# Reading a nanobody interface through its mutations

The surface this nanobody covers combines a hydrophobic stretch of strand, a short helix and the loops around them. It belongs to a DUF5818 domain-containing protein from Sphingomonadaceae.

Target sequence: MPGSYATLMPRFKHYELTGVLLVEGRQFVLSMPGGGTWRLEVTRSPAKLLGQRVTVMGTRDGFDLIAVTSIAAA

Starting nanobody: QVQLQESGGGLVQPGGSLRLSCAASGSISSLDASGWYRQPPGKQREWVATIARDGKTYYADSVKGRFAISRDNAKNTVYLQMNDLKPEDTAVYYCNAVKGLPISWGQGTQVTVSS

Predicted structure:
């Protein structure tokens, strides 16, 4: 689904990312296996998942920011 | 926001042990999670350990088997027992407390493991 619309019309890309849920400063982040991080924009606190490997679904809402639509243990 | 104060840091020889304490200004039984992070000299802050509300614990690979996070709800205190310390454990250690979106951090306590 995301691939077929991303080329011409939608203004944002859907992501499915797996990593470790951590905090940096005042925000939640997803620490990726390759060493990078994504800042997570959340509407509900995912704090119960801290330290766990999680799968995040969302849209990119900035350079290194994912607007999270779902997050669950992997 | 809950206020946090770390203590228990210091200078220790390799192979030694320290117990860090993180005293909270309010009840910790209602937190979703609390944890320890550390900032080695010249490096970015890195995750060490987390304890969840249900008591489950999680650790960075570099400290598994050597460090243990725990809490005492009656004392509103989170602990980090650090055993078999190595020079690479040298860092400022910070605790945090998470309830909802406000994340509270302590001021940090220095741990130095001299080789």
């Amino acid at each position: 689904m995301p691939g077929s619309y991303a080329t011409l019309m939608p203004r944002f890309k859907h992501y499915e990312l797996t990593g470790v849920l951590l905090v940096e400063g005042r925000q939640f982040v997803l620490s990726m296996p390759g060493g990078g991080t994504w800042r997570l924009e959340v509407t509900r606190s995912p704090a119960k998942l801290l330290g766990q490997r999680v799968t995040v679904m969302g849209t990119r809402d900035g350079f290194d920011l994912i607007a999270v639509t779902s997050i669950a243990a992997a | 926001q809950v206020q946090l104060q770390e203590s228990g840091g210091g200078l220790v020889q390799p192979g030694g042990s320290l117990r860090l304490s993180c005293a909270a200004s309010g009840s910790i039984s209602s937190l979703d999670a609390s944890g320890w992070y550390r900032q080695p000299p010249g490096k970015q802050r890195e995750w060490v350990a987390t304890i969840a509300r249900d008591g489950k614990t999680y650790y960075a690979d570099s400290v598994k088997g050597r460090f243990a996070i725990s809490r005492d709800n009656a004392k509103n205190t989170v602990y980090l027992q650090m055993n078999d310390l190595k020079p690479e454990d040298t860092a400022v250690y910070y605790c945090n407390a998470v309830k909802g979106l406000p994340i509270s951090w302590g001021q940090g306590t220095q741990v130095t493991v001299s080789s």

Nothing here is measured: every structure and effect comes from a model that predicts structures. Numbering runs sequentially along each chain, without an antibody scheme. Each round mutates the reference, the best design so far. Mutated residues are the binder's, and those they touch are the target's.

## Round 1: leucine in place of Ala33

Ala33, in CDR1, rests against the target's Leu50. What does a bigger hydrophobic side chain do here?

It is predicted to impair binding severely, and the model cannot place the binder with confidence. Leucine probably needs more room than this spot offers.

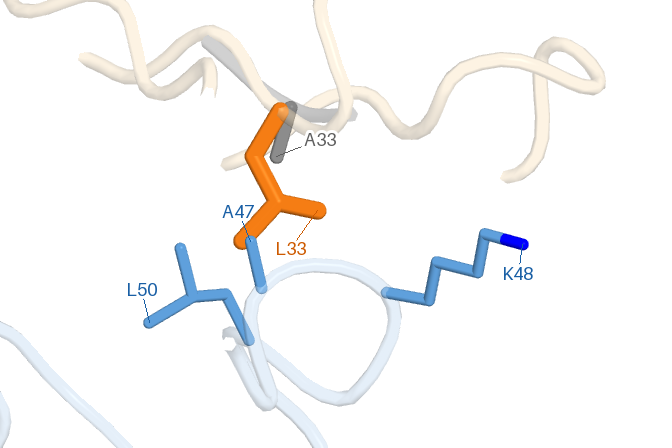
Leucine in place of Ala33, overlaid on the reference pose near Ala47, Lys48 and Leu50, with the old side chain gray, the new orange and target residues blue. Throughout, dashed lines are the polar contacts of just the one model drawn; the text counts only contacts that most of the models share.

## Round 2: threonine in place of Tyr58

Tyr58, in CDR2, lies against the target's Gly51 and Gln52, hydrogen-bonding to the latter. How does a shorter hydroxyl-bearing residue compare?

It is superior by the score and becomes the reference. Thr58 gives up Gln52 but touches Gly51 and hydrogen-bonds to its backbone, which may explain the gain.

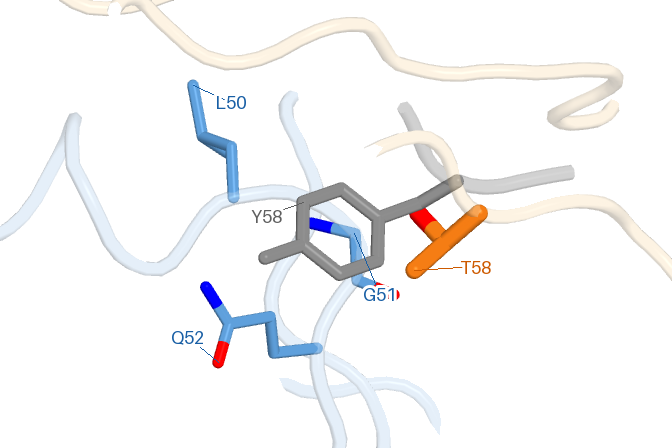
Threonine in place of Tyr58, beside target Leu50, Gly51 and Gln52.

## Round 3: phenylalanine in place of Thr50, tyrosine of Lys56, methionine of Val98, asparagine of Ile103

Thr50 meets target Leu50 and Gly51, and Lys56 meets Gln52. In CDR3, Val98 touches Phe28, Ala47 and Leu50, while Ile103 covers Val23, Arg26 and Gln27. What happens when all four change?

The predicted loss is large, and no reliable pose emerges. Crowding or lost hydrophobic contact could be responsible, but no single mutation can be blamed.

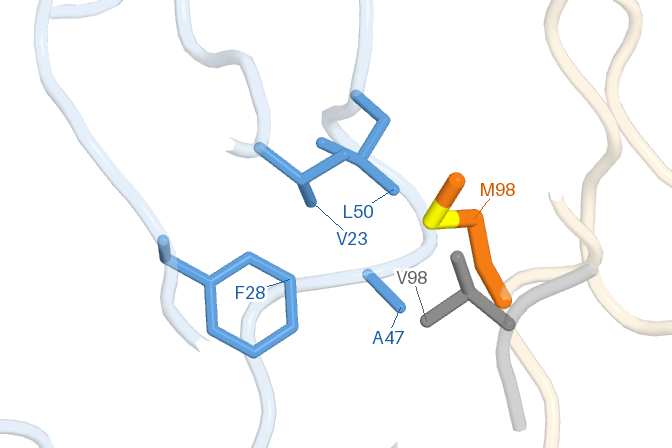
Methionine in place of Val98, overlaid on the reference pose near target Phe28, Ala47 and Leu50.

## Round 4: isoleucine in place of Gly100

Gly100 only grazes the target's Phe28, Ser45 and Ala47. How does a side chain fare here?

This one is expected to hurt badly, leaving the pose uncertain. Isoleucine branches close to the backbone and may restrict the shape CDR3 needs.

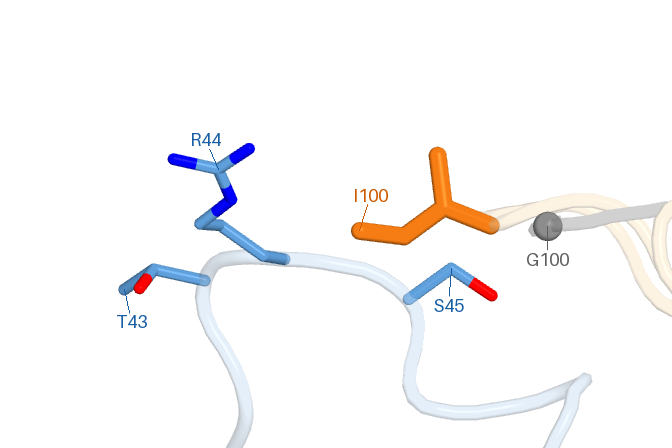
Isoleucine in place of Gly100, near target Thr43, Arg44 and Ser45.

## Round 5: leucine in place of Val98

Val98 sits among the target's Phe28, Ala47 and Leu50. What difference does one extra carbon make?

The variant is far less likely to bind, by the model, and has no dependable pose. Both residues are hydrophobic, so size and shape probably decide the fit.

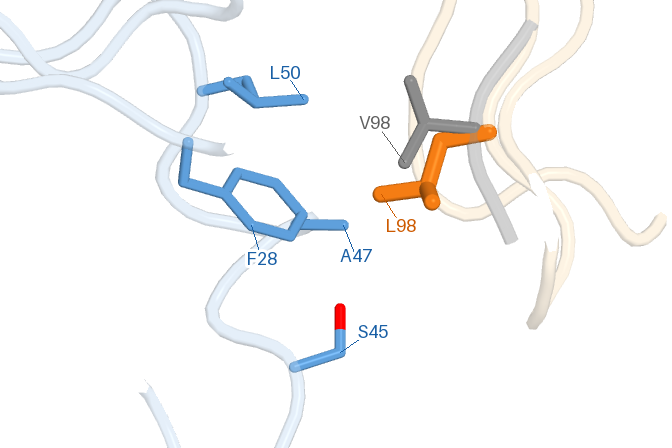
Leucine in place of Val98, overlaid on the reference pose near target Phe28, Ala47 and Leu50.

## Round 6: lysine in place of Ile103

Ile103 lies across the target's Val23, Arg26 and Gln27. How does a flexible, charged chain compare?

It is far inferior by the score. The binder shifts, and Lys103 keeps no steady hold on the target. Lysine likely covers Val23 poorly, and Arg26 may repel it.

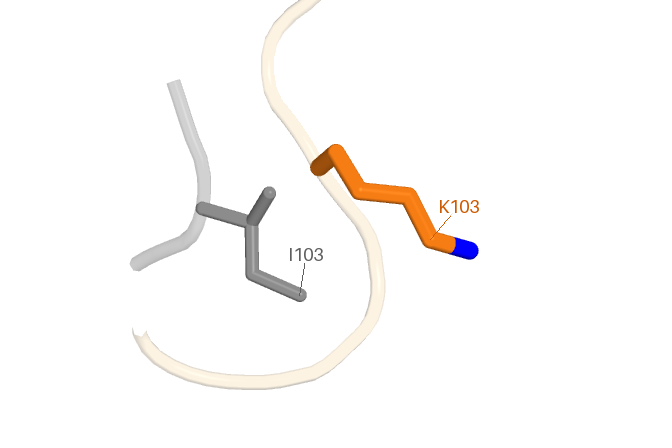
Lysine in place of Ile103, with the old binder overlaid on the new pose and no target residue near enough to draw.

## Round 7: aspartate in place of Ala33, arginine of Lys56, lysine of Asn96, leucine of Ile103

Ala33 touches target Leu50, Lys56 touches Gln52, Asn96 brushes Val23, and Ile103 spans Val23, Arg26 and Gln27. What does this combination do?

It brings a steep predicted loss and no trustworthy pose. New charges beside hydrophobic Leu50 and Val23 are plausible causes, though neither is isolated.

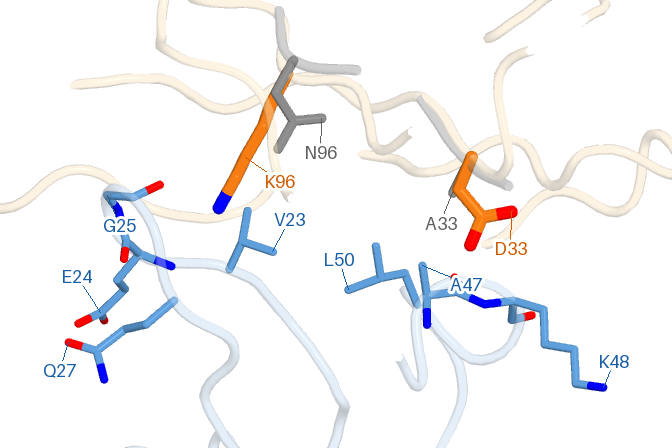
Aspartate in place of Ala33 and lysine in place of Asn96, overlaid on the reference pose near target Val23, Glu24, Lys48 and Leu50.

## Round 8: arginine in place of Ile103

Ile103 still covers target Val23, Arg26 and Gln27. Does arginine behave differently from lysine?

It too is predicted to impair binding sharply, this time without a settled pose. A long, positive side chain seems ill suited to this patch.

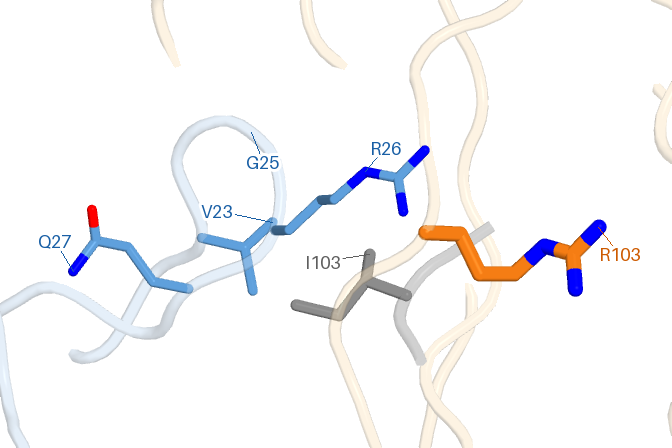
Arginine in place of Ile103, overlaid on the reference pose near target Val23, Arg26 and Gln27.

## Round 9: serine in place of Asp32

Asp32, in CDR1, leans on Ala47 and Lys48 of the target's helix. What follows from removing its charge?

The mutation is expected to hurt. Ser32 keeps Ala47 but loses Lys48, although the backbone of binder Lys99 gains a hydrogen bond to target Ser45. An acid probably complements Lys48 better.

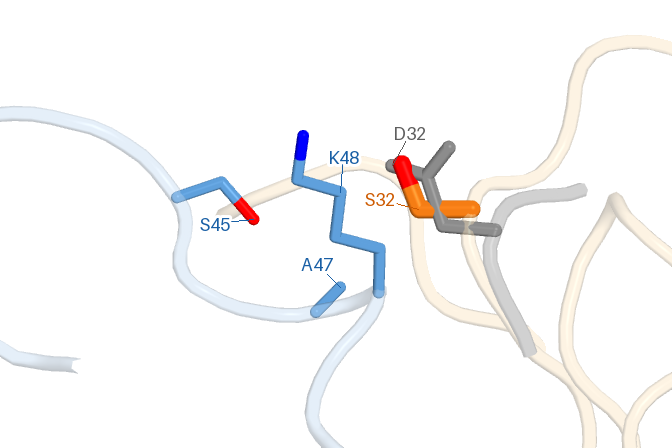
Serine in place of Asp32, beside target Ser45, Ala47 and Lys48.

## Round 10: aspartate in place of Asn96

Asn96 makes only glancing contact with the target's Val23. Does a charge of the same shape matter?

The predicted loss is large, and the model finds no convincing pose. Burying a charge near Val23 may be costly.

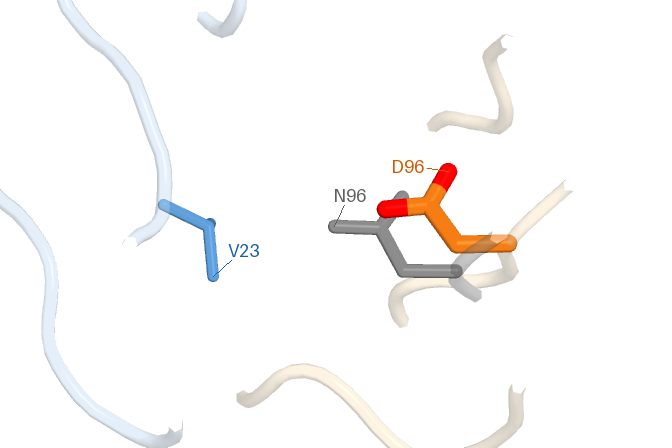
Aspartate in place of Asn96, beside target Val23.

## Round 11: arginine in place of Lys56, leucine of Val98, serine of Gly100 and Ile103

Lys56 contacts target Gln52, Val98 and more lightly Gly100 contact the area around Phe28, and Ile103 covers Val23, Arg26 and Gln27. How does this set fare?

It is far inferior by the score, with an unresolved pose. Leu98 alone does similar damage, so the others cannot be judged.

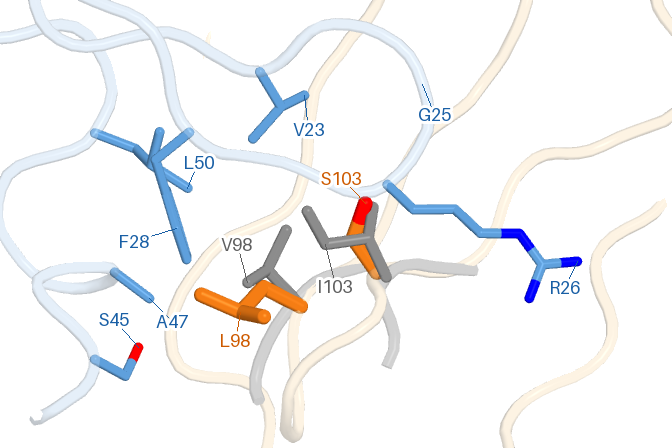
Leucine in place of Val98 and serine in place of Ile103, overlaid on the reference pose near target Val23, Phe28 and Leu50.

## Round 12: histidine in place of Asn96

Asn96 sits just within reach of target Val23. What about a polar ring here?

By the model, binding becomes much less likely, and placement is again uncertain. So light a contact hardly explains this; perhaps asparagine supports the base of CDR3.

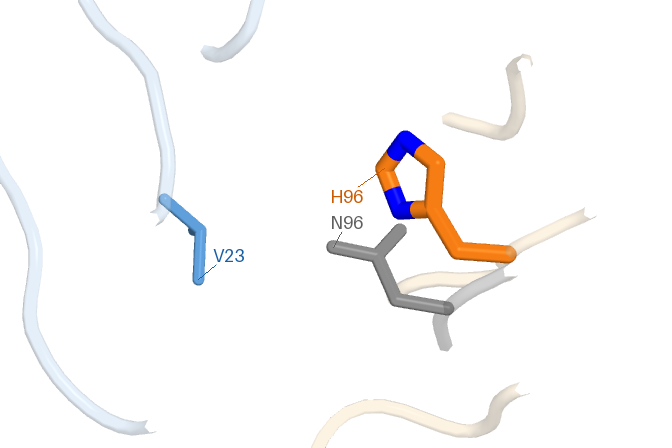
Histidine in place of Asn96, beside target Val23.

## Round 13: phenylalanine in place of Leu101

Leu101 rests on the target's Phe28. How does an aromatic ring compare?

It is predicted to improve binding greatly and becomes the reference. Phe101 lies instead against Val42, Arg44 and Ser45, and the backbone of binder Gly100 hydrogen-bonds to Ser45. The broad ring probably anchors CDR3 on this target loop.

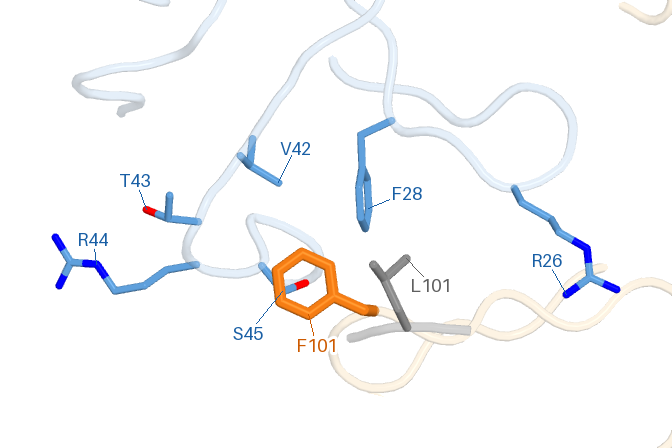
Phenylalanine in place of Leu101, near target Phe28, Val42, Arg44 and Ser45.

## Round 14: histidine in place of Phe101

Phe101 now covers target Val42, Arg44 and Ser45. What does a smaller, more polar ring do?

It is expected to hurt greatly, and no firm pose remains. The site apparently wants hydrophobic surface as well as flatness.

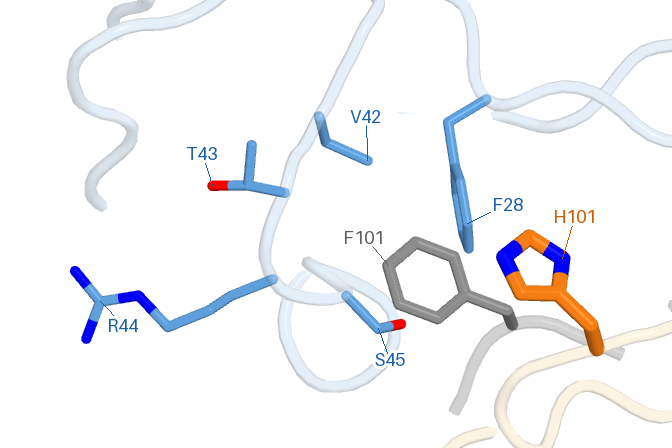
Histidine in place of Phe101, overlaid on the reference pose near target Val42, Arg44 and Ser45.

## Round 15: serine in place of Ala33, glutamine of Thr50, proline of Thr58, leucine of Phe101

Ala33 and Thr50 touch target Leu50, Thr50 and Thr58 touch Gly51, and Phe101 covers Val42, Arg44 and Ser45. Where does changing them together lead?

It leads to a large predicted loss and a shifted pose. Ser33 and Gln50 keep Leu50, Pro58 meets Gly51 without a hydrogen bond, and Leu101 returns to Phe28. Gly100 loses its bond to Ser45, while binder Trp47 and Lys56 leave Val20 and Gln52, respectively. Undoing round 13 likely contributes.

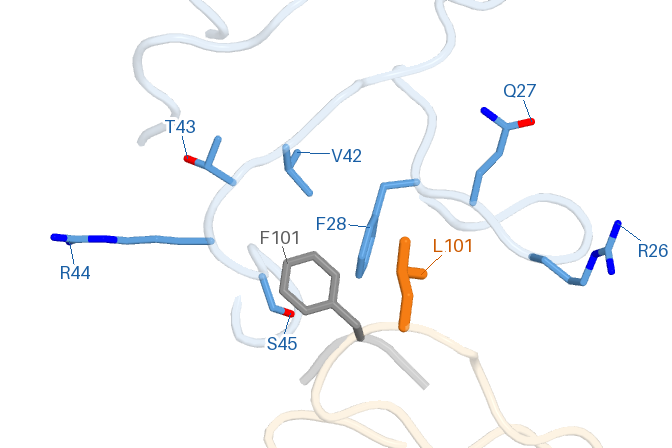
Leucine in place of Phe101, near target Phe28, Val42, Arg44 and Ser45.

## Round 16: asparagine in place of Gly100

Gly100 hydrogen-bonds to target Ser45 through its backbone. What does a small polar side chain change?

The score is essentially level, so the reference keeps glycine. The bond persists, perhaps because asparagine, unlike isoleucine, readily adopts glycine-like backbone shapes.

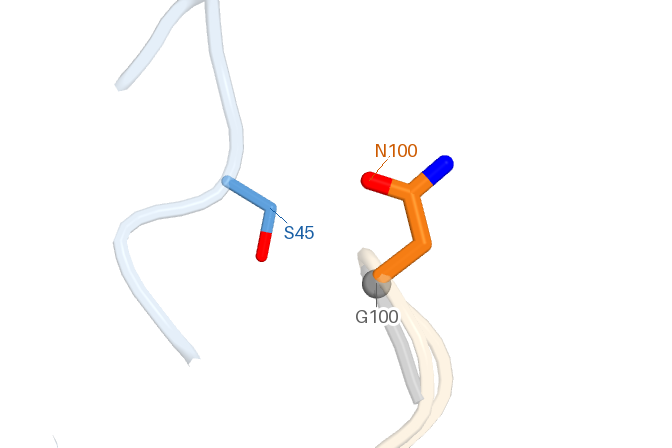
Asparagine in place of Gly100, beside target Ser45.

## Round 17: leucine in place of Ser34, glutamine of Arg53, tyrosine of Thr58, aspartate of Pro102

Only Thr58 touches the target steadily, hydrogen-bonding to the backbone of Gly51. How do these mutations fare together?

They give a predicted gain and are all kept. Tyr58 covers Gly51 and Gln52, Gln53 skims Lys48, and Leu34 and Asp102 make no lasting contact. Binder Asp32 gains a salt bridge to Lys48 and Ile103 reaches Phe28, while Lys56 leaves Gln52 and Val98 leaves Ala47. Removing arginine's charge near Lys48 may help, but no mutation can take the credit alone.

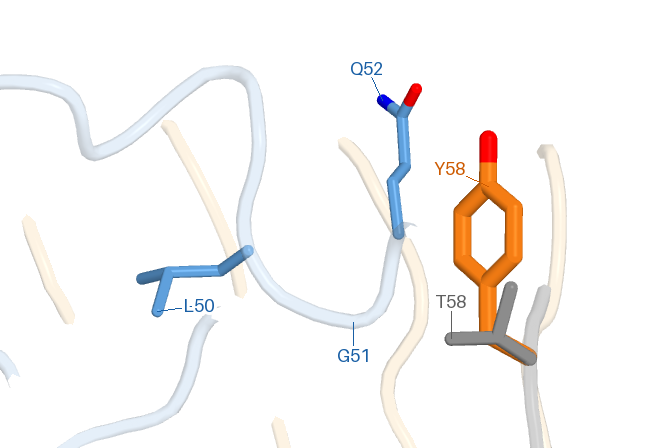
Tyrosine in place of Thr58, beside target Leu50, Gly51 and Gln52.

## What the target wants

The round 17 design is the best overall, far superior to the start by the score, with a confidently predicted interface. It differs from the start by Leu34, Gln53, Phe101 and Asp102.

Final nanobody: QVQLQESGGGLVQPGGSLRLSCAASGSISSLDALGWYRQPPGKQREWVATIAQDGKTYYADSVKGRFAISRDNAKNTVYLQMNDLKPEDTAVYYCNAVKGFDISWGQGTQVTVSS

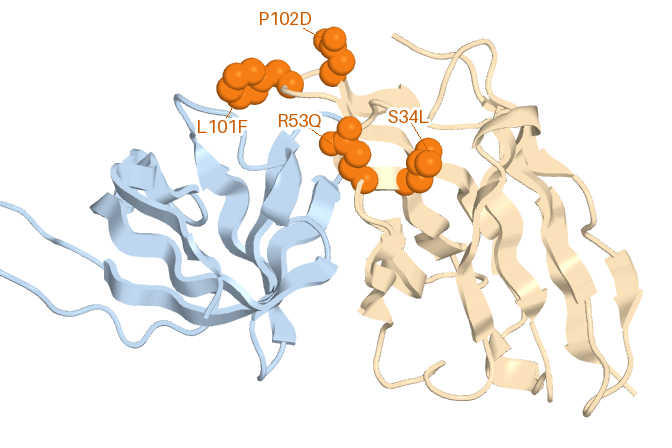
The final complex, with the target pale blue, the binder pale orange and side chains that differ from the start as orange spheres.

The predictions favor phenylalanine at binder position 101 against the target's Val42 to Ser45 loop, with glycine or asparagine at 100. They favor compact Ala33 and Val98 against Leu50, hydrophobic Ile103 over Val23 and Phe28, and acidic Asp32 facing Lys48. Beside Gly51, either threonine or tyrosine serves at 58, depending on context.

The binder's framework, never mutated at these sites, also carries the modelled interface: Tyr37 and Trp105 cover Val23 and hydrogen-bond to the target backbone, while Trp47 covers Val20, Leu22 and Gly51.

The predictions argue against leucine at 33 or 98, isoleucine at 100, histidine at 101, positive charge at 103, and replacing Asn96, however light its contact looks.